Student: The target is ScpB, a subunit of the SMC-Scp complex from Bacillota.

Target sequence: MNLTALIEAILFASDEPVPVKRLATGLRVTEQDVERAASELQELYKDRGIFLERVAGGLMISTRPECAHVIEEVLSWKVPVSLSRGALETLAVVAYRQPVTRQDIESARGVNPEASIETLLEKGLIREAGRKKSLGRPKLYVTTDEFLKKASLNSIEDLPPLSGPPDSDEDERPRQLPLGTDAGER

Starting minibinder: PTPEERLVRRLKRRYPRLEGEIGELEEPFLRAAAEARAAGDEARLRELRELMHATVLVLAADEKHR

The predicted pose of the binder on its target:
């Protein structure tokens, strides 16, 4: 059985992302060899209902998002309840500004975040990451690998940037290149 | 329109499948922005825009809306 098939079998059997280094070590090949096999798998899956995903620092076989509704319907899966607005706002503060304290979250949201922090801790989407070196030594919060899995992100650095302030986005006026028109057929 | 209103418009245009969810976020956001503007608190206005943007981006990732 070739390397690509072995990696496929391992990823299929795993319910968690598997790091490239772990695959390389366990299969006694280089990380480059694993990356080459992963590229081959992704090409093999280009027209399939599954695909190879990079998430939480590892490789995982996942179903394509466009199949989700059919899968849920056929298997009678219940979609988990979405986070409340408060929990979602708290998660966004942690994700984009981590590491953050409770005070940092409260300042950003303008309301007491205690309940939303508890919800996110219980769901495993954030965790305590030590204490800030300041008066009172408040707890610091960061996102988890479970957050990365839910967001389909390989690392926290893959979050979409907040650059592009709102006032720069939409001078979407019609193109007024008086010359670039269209001397042509219009 | 205020910068905060323009941000909401842009986010709804960028994420049309989330228009309802963005609408639920919109009223508290604009209310907080109006309070900050009345107080002349430009730093708070910038903070609120960042929070709104970040919240919508996490919402898009969390619910896998396409």
């Amino acid at each position: 059985m070739n390397l690509t098939a072995l990696i496929e079998a391992i990823l299929f059997a795993s319910d968690e992302p598997v790091p490239v280094k772990r695959l390389a070590t366990g299969l006694r090949v280089t990380e480059q060899d694993v990356e080459r096999a992963a590229s081959e798998l992704q090409e093999l899956y280009k027209d399939r209902g599954i695909f190879l995903e990079r998430v939480a620092g590892g490789l995982m076989i996942s179903t394509r998002p466009e199949c989700a509704h059919v899968i849920e319907e056929v298997l009678s899966w219940k979609v988990p309840v979405s986070l409340s607005r408060g929990a979602l706002e708290t998660l966004a503060v942690v994700a984009y500004r981590q590491p953050v304290t409770r005070q940092d979250i409260e300042s950003a949201r303008g309301v007491n975040p205690e309940a939303s922090i508890e919800t996110l801790l219980e769901k495993g989407l954030i965790r305590e990451a030590g204490r800030k070196k300041s008066l009172g030594r408040p707890k610091l919060y960061v996102t988890t690998d479970e957050f990365l899995k839910k967001a389909s992100l390989n690392s926290i650095e893959d979050l979409p940037p907040l650059s592009g302030p709102p006032d720069s986005d939409e001078d979407e006026r019609p193109r007024q290149l008086p010359l670039g028109t269209d001397a042509g057929e219009r | 329109p205020t910068p905060e209103e323009r941000l909401v418009r842009r986010l709804k245009r960028r994420y049309p499948r989330l228009e309802g969810e963005i609408g639920e976020l919109e009223e508290p956001f604009l209310r907080a922005a109006a309070e900050a503007r009345a107080a002349g608190d430009e730093a708070r206005l910038r903070e609120l825009r960042e929070l709104m943007h970040a919240t919508v981006l996490v919402l898009a990732a969390d619910e896998k809306h396409r």

All structures and outcomes here are computational predictions, judged at the binding interface, rather than measurements. What does p.Pro28Glu do to the binder?

Tutor: It comes out about level, so the starting design remains the baseline. In the binder's second helix, glutamate rests against target Arg85 as proline does, without forming a salt bridge. The pose shifts, and binder Arg44 loses a hydrogen bond to the backbone of target Ser107.

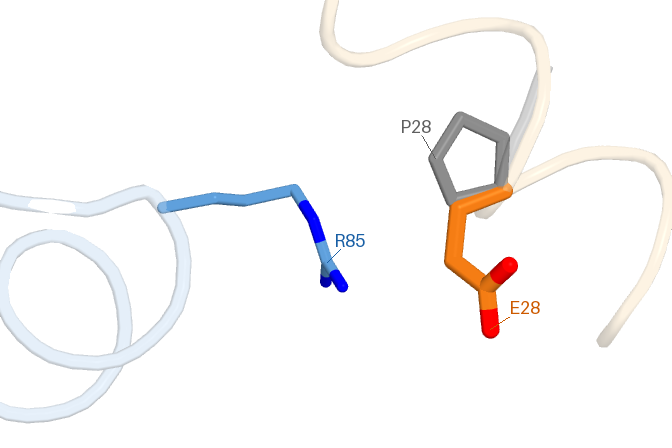
The p.Pro28Glu site near Arg85, with the old side chain gray, the new one orange and target residues blue. Dashes in these pictures mark polar contacts in a single prediction; the description keeps to bonds found in a majority of the models.

Student: What about p.Leu25Asp/p.Ala54Val?

Tutor: That is expected to hurt badly. In the baseline, binder Leu25 lies against target Arg85, and Ala54, in the third helix, against target Tyr96 and Leu162. This candidate cannot be placed reliably. Valine may crowd a snug site, or aspartate may sacrifice nonpolar contact, but the effects cannot be separated.

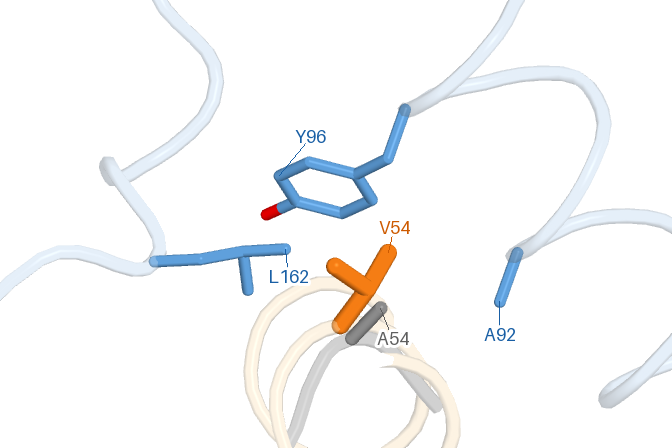
The p.Ala54Val site with target Ala92, Tyr96 and Leu162.

Student: And p.Leu57Asn?

Tutor: The calculation strongly favors it, and it becomes the baseline. Like leucine, this third-helix asparagine touches target Tyr96 and Pro160, but it adds a hydrogen bond to Tyr96 as the pose shifts. Tyrosine offers a polar hydroxyl as well as a ring, which plausibly explains why a small amide suits it.

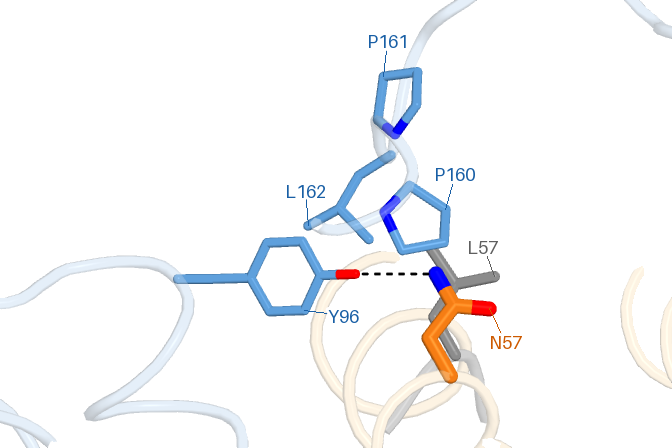
The p.Leu57Asn site with target Tyr96, Pro160 and Leu162.

Student: How does p.Leu51Asn compare?

Tutor: It comes out far behind in the prediction. Leu51, in the binder's third helix, nestles against target Glu89 and Arg109. In a shifted pose, asparagine trades those contacts for hydrogen bonds to target Arg97 and the Ala108 backbone. Here, new hydrogen bonds apparently cannot repay the lost packing.

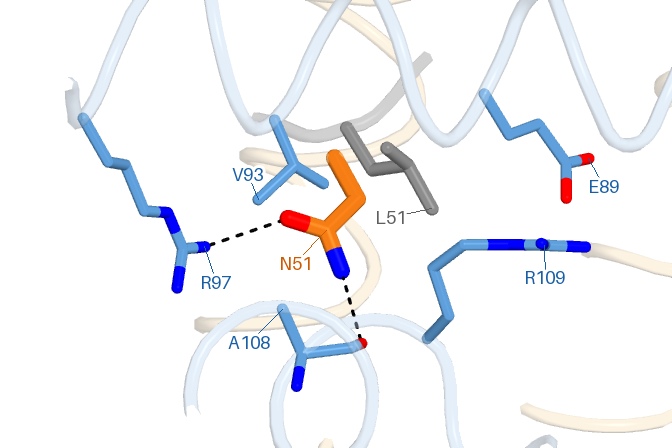
The p.Leu51Asn site with target Glu89, Arg97, Ala108 and Arg109.

Student: What happens with p.Glu47Gln?

Tutor: The predicted effect is strongly negative. Binder Glu47, also in the third helix, forms a salt bridge with target Arg97 and touches Ala108. Glutamine is similar in size but neutral, and leaves no dependable pose, suggesting that the charge matters.

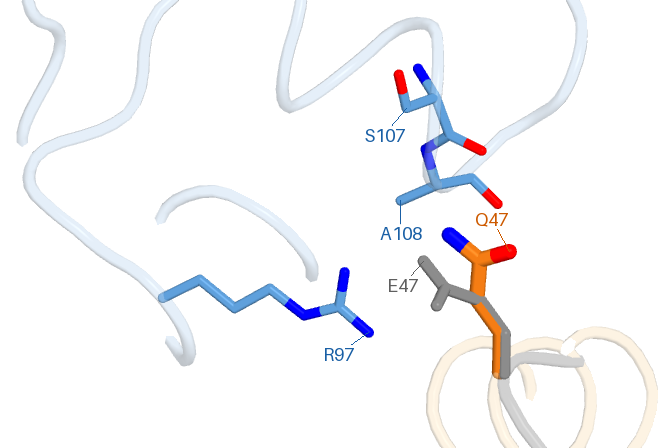
The p.Glu47Gln site with target Arg97, Ser107 and Ala108.

Student: And p.Arg13Lys/p.Glu47Trp?

Tutor: This pair is computed to be highly unfavorable, with no reliable placement. Arg13, in the binder's first helix, only grazes target Asp169, Glu170 and Asp171, and lysine keeps its charge. Losing the bridge to target Arg97 is the likelier cause, as with glutamine, though tryptophan is not tested alone.

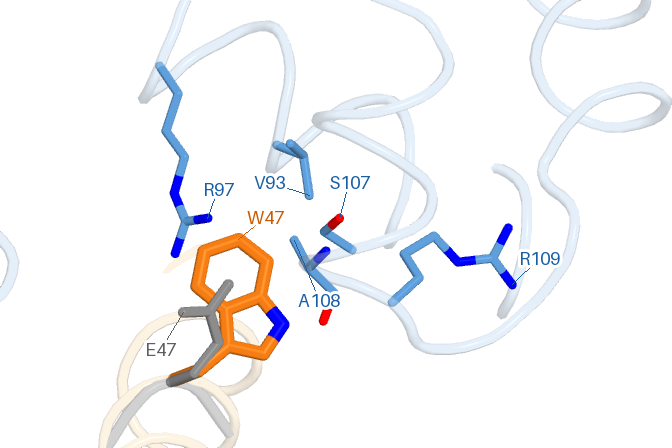
The p.Glu47Trp site with target Val93, Arg97 and Ala108.

Student: What does p.Arg44Ala do?

Tutor: It is expected to hurt, though less severely. Arg44, in the binder's third helix, hydrogen-bonds to the backbone of target Ala108. Alanine makes no lasting contact and the pose moves, probably because it lacks arginine's reach and hydrogen-bond donors.

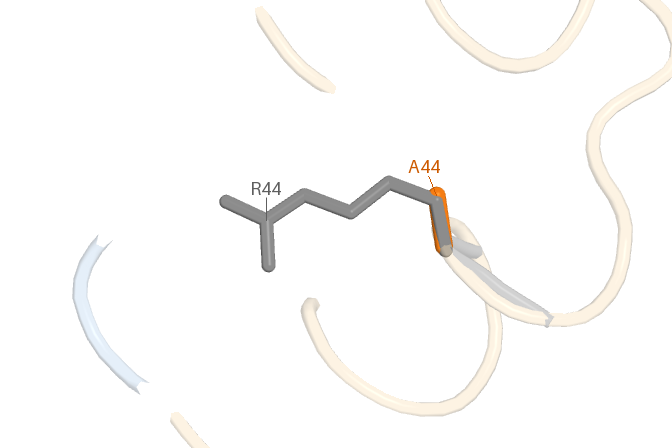
The p.Arg44Ala site, with no target residue near enough to draw.

Student: How about p.Leu25Glu/p.Val58Met?

Tutor: The calculation strongly disfavors it. Binder Glu25 keeps the contact with target Arg85 and adds a salt bridge, but sits near the like-charged target Glu89. In the third helix, Met58 extends valine's contacts with target Leu91 and Ala92 to Ala95, Tyr96 and Phe147. Meanwhile the pose shifts, parting binder Pro28 from target Arg85 and binder Leu51 from target Arg109. Repulsion, bulk or both may outweigh the added contacts.

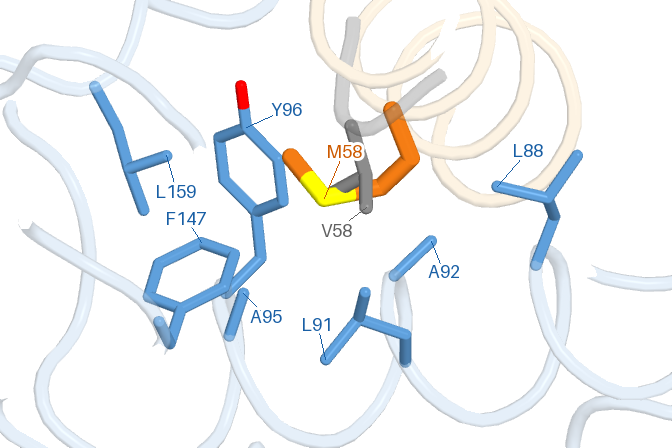
The p.Val58Met site with target Leu91, Ala92, Ala95, Tyr96 and Phe147.

Student: And p.Leu25Lys/p.Leu51Phe?

Tutor: It falls far behind in the prediction. The two leucines' contacts, with target Arg85 and with Glu89 and Arg109 respectively, give way to an uncertain pose. Lysine might repel Arg85, and phenylalanine might be too large, but neither can be blamed individually.

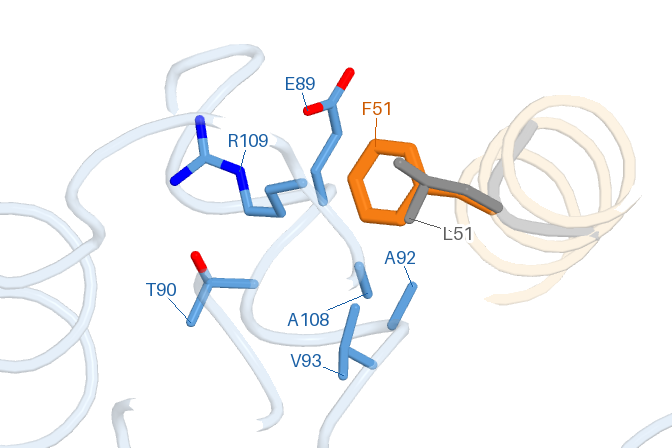
The p.Leu51Phe site with target Glu89, Val93 and Arg109.

Student: What about p.Arg66Leu?

Tutor: The predicted effect is neutral, and the baseline stays. At the binder's tail, arginine only brushes target Ala68, Glu72 and Ser82. Leucine settles against target Lys150 in a shifted pose, but a contact from a potentially mobile end may be worth little.

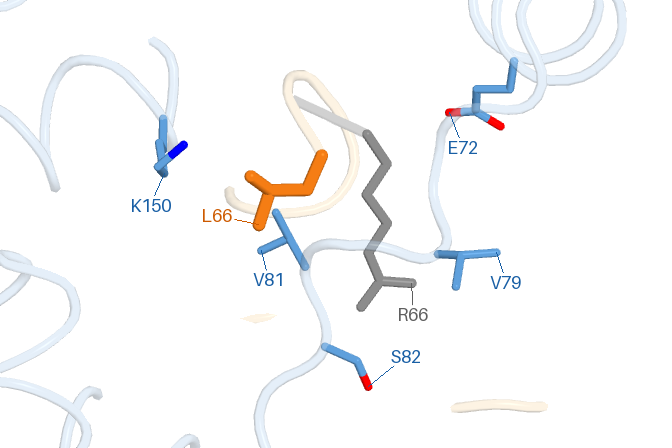
The p.Arg66Leu site with target Glu72, Ser82 and Lys150.

Student: How does p.Glu24Asn/p.Arg44Val fare?

Tutor: It is computed to be very unfavorable, and no trustworthy pose emerges. Glu24, in the binder's second helix, only skims target Arg85, whereas valine cannot reproduce Arg44's hydrogen bond to target Ala108. That loss fits the alanine result, although the substitution at 24 may contribute.

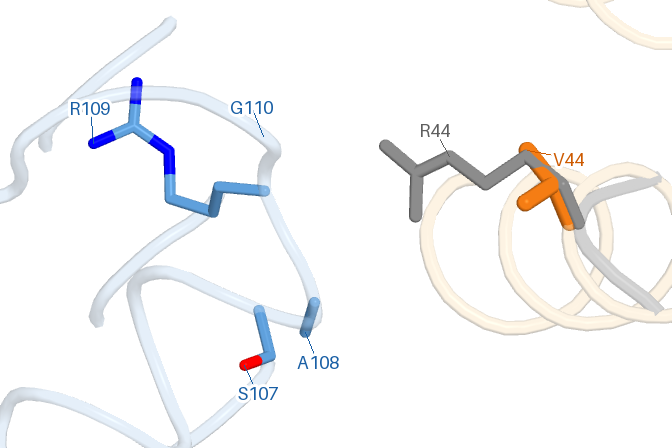
The p.Arg44Val site with target Ser107, Ala108 and Arg109.

Student: And p.Glu50Phe?

Tutor: It comes out roughly even and is not kept. This third-helix position exchanges a salt bridge with target Arg97 for packing against Val93, Tyr96, Arg97 and Leu162. The pose shifts, and binder Ala54 loses contact with target Leu162, so gains and losses may cancel.

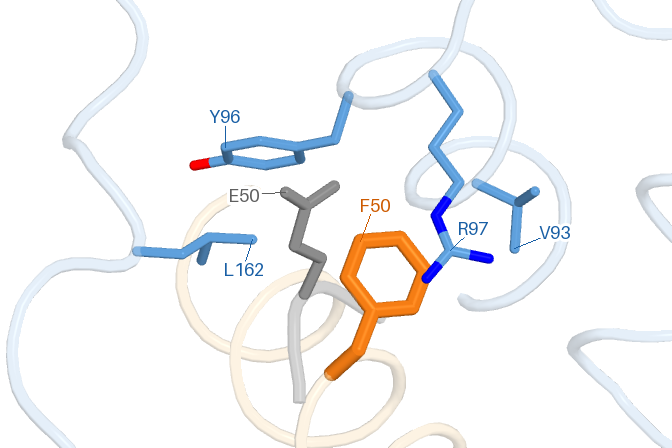
The p.Glu50Phe site with target Val93, Tyr96, Arg97 and Leu162.

Student: What does p.Arg14Asp change?

Tutor: Little in the calculation, so the baseline stands. Although the pose moves, neither residue at this first-helix position holds a target contact, which probably explains why reversing the charge is tolerated.

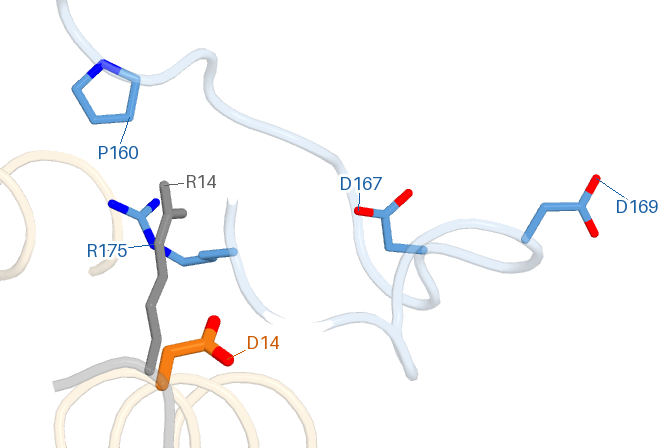
The p.Arg14Asp site with target Pro160, Asp167, Asp169 and Arg175.

Student: How about p.Asp62Leu/p.Glu63Asn?

Tutor: This candidate comes out far ahead in the prediction, and both third-helix substitutions join Asn57 in the baseline. Asp62 hardly reaches target Lys150, while Leu62 lies against Phe147, Lys150 and Ala151. The pose shifts, and binder Val58 also gains contact with Phe147. Position 63 goes from no stable contact to grazing target Val79. Leucine covering a largely nonpolar patch seems the likeliest explanation, but neither substitution is tested alone.

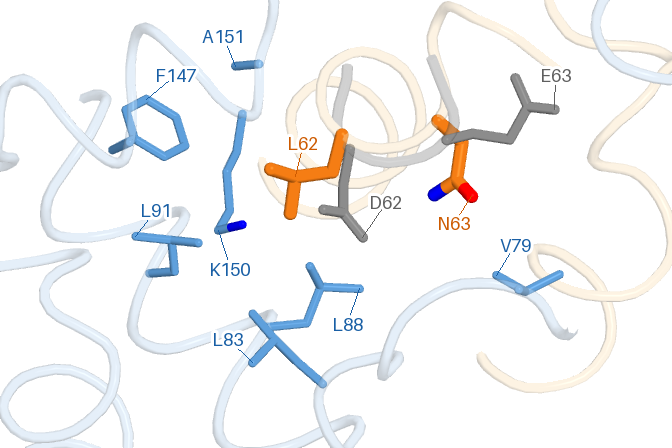
The p.Asp62Leu/p.Glu63Asn sites with target Val79, Phe147, Lys150 and Ala151.

Student: And p.Arg10Ala?

Tutor: It is computed to be neutral against the new baseline and is not adopted. In the binder's first helix, alanine gives up arginine's faint contact with target Gly164 and Pro165, which appears dispensable.

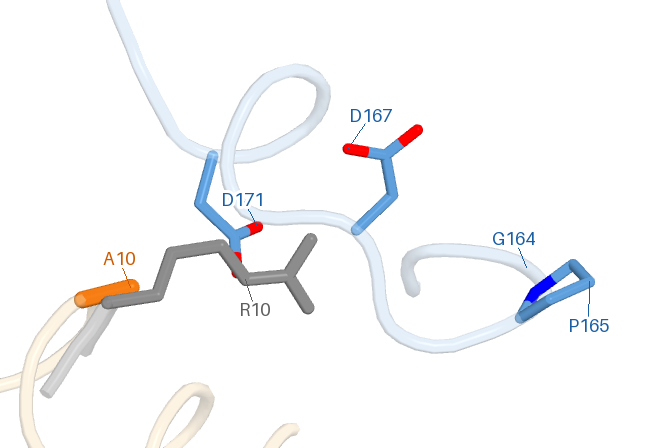
The p.Arg10Ala site with target Gly164 and Pro165.

Student: What happens with p.Ala61Leu?

Tutor: No real change is expected, so alanine stays. This third-helix leucine keeps the contact with target Ala151 and adds Leu153 and Pro160, but binder Val58 and Leu62 both lose target Phe147. The larger side chain seems merely to redistribute the packing.

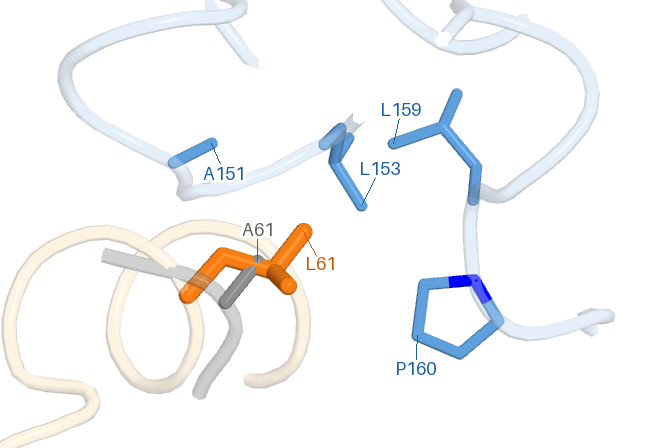
The p.Ala61Leu site with target Ala151, Leu153 and Pro160.

Student: How does p.Tyr15Asp compare?

Tutor: It is about level in the prediction and is not carried forward. Tyr15, in a binder loop, only brushes target Pro160, and aspartate makes no persistent contact, so there is probably little to lose.

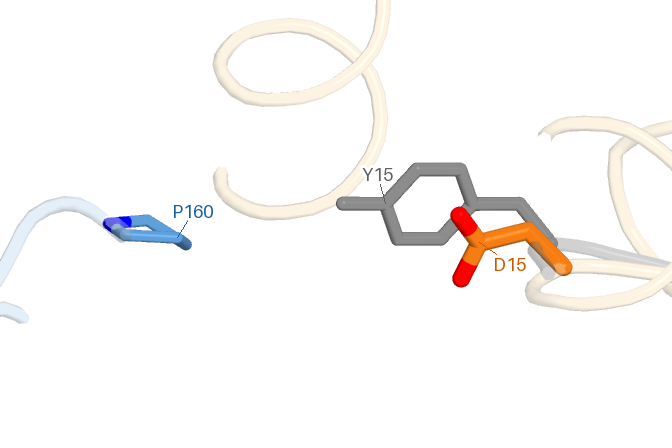
The p.Tyr15Asp site with target Pro160.

Student: And p.Arg10Glu/p.Arg17Ser?

Tutor: The predicted effect is neutral, leaving the baseline unchanged. Binder Arg10 skims target Gly164 and Pro165, and the binder's loop residue Arg17 skims target His69. Neither replacement keeps a stable contact, suggesting both positions are peripheral.

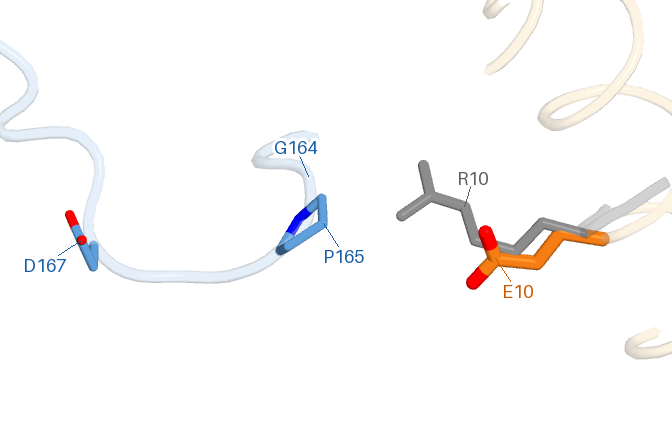
The p.Arg10Glu site with target Gly164, Pro165 and Asp167.

Student: Which candidate is best overall?

Tutor: The one carrying p.Leu57Asn/p.Asp62Leu/p.Glu63Asn, which comes out far ahead of the start and has a confidently predicted interface.

Its sequence: PTPEERLVRRLKRRYPRLEGEIGELEEPFLRAAAEARAAGDEARLRELRELMHATVNVLAALNKHR

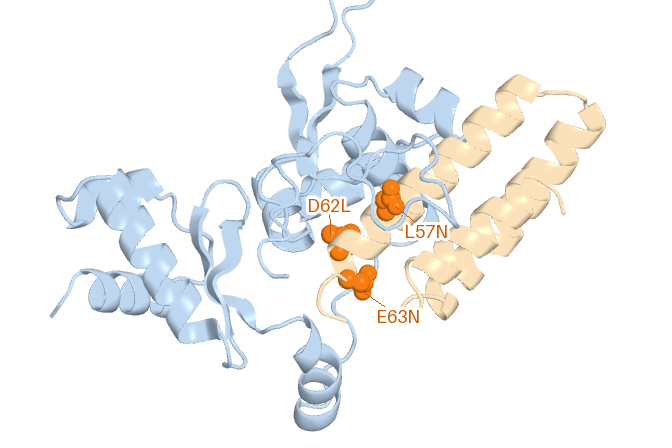
The final complex, with the target pale blue, the binder pale orange and side chains that differ from the start as orange spheres.

Student: What does this target want from a binder?

Tutor: The predictions favor an interface carried mainly by the binder's third helix. At one end, they favor a long hydrogen-bond donor, Arg44, for the target backbone at Ala108 and Arg109, an acidic Glu47 for target Arg97, and a nonpolar Leu51 against target Glu89 and Arg109. Further along, they favor a small amide at 57 for target Tyr96, and Leu62, introduced with Asn63, beside Val58 on the patch around target Phe147. In the final model, binder Leu25 and Pro28 also rest on target Arg85, while binder Lys64 and His65 hydrogen-bond to target Ser152.

The calculations argue against removing the charge at 47, shortening 44 or making 51 polar. Charged residues at 25 and larger ones at 51, 54 or 58 also look risky, though that evidence comes only from paired substitutions. Binder positions 10, 14, 15 and 17 tolerate the substitutions tried, and extra packing at 50, 61 or 66 brings no predicted gain. New contacts appear most useful when they preserve the packing already there.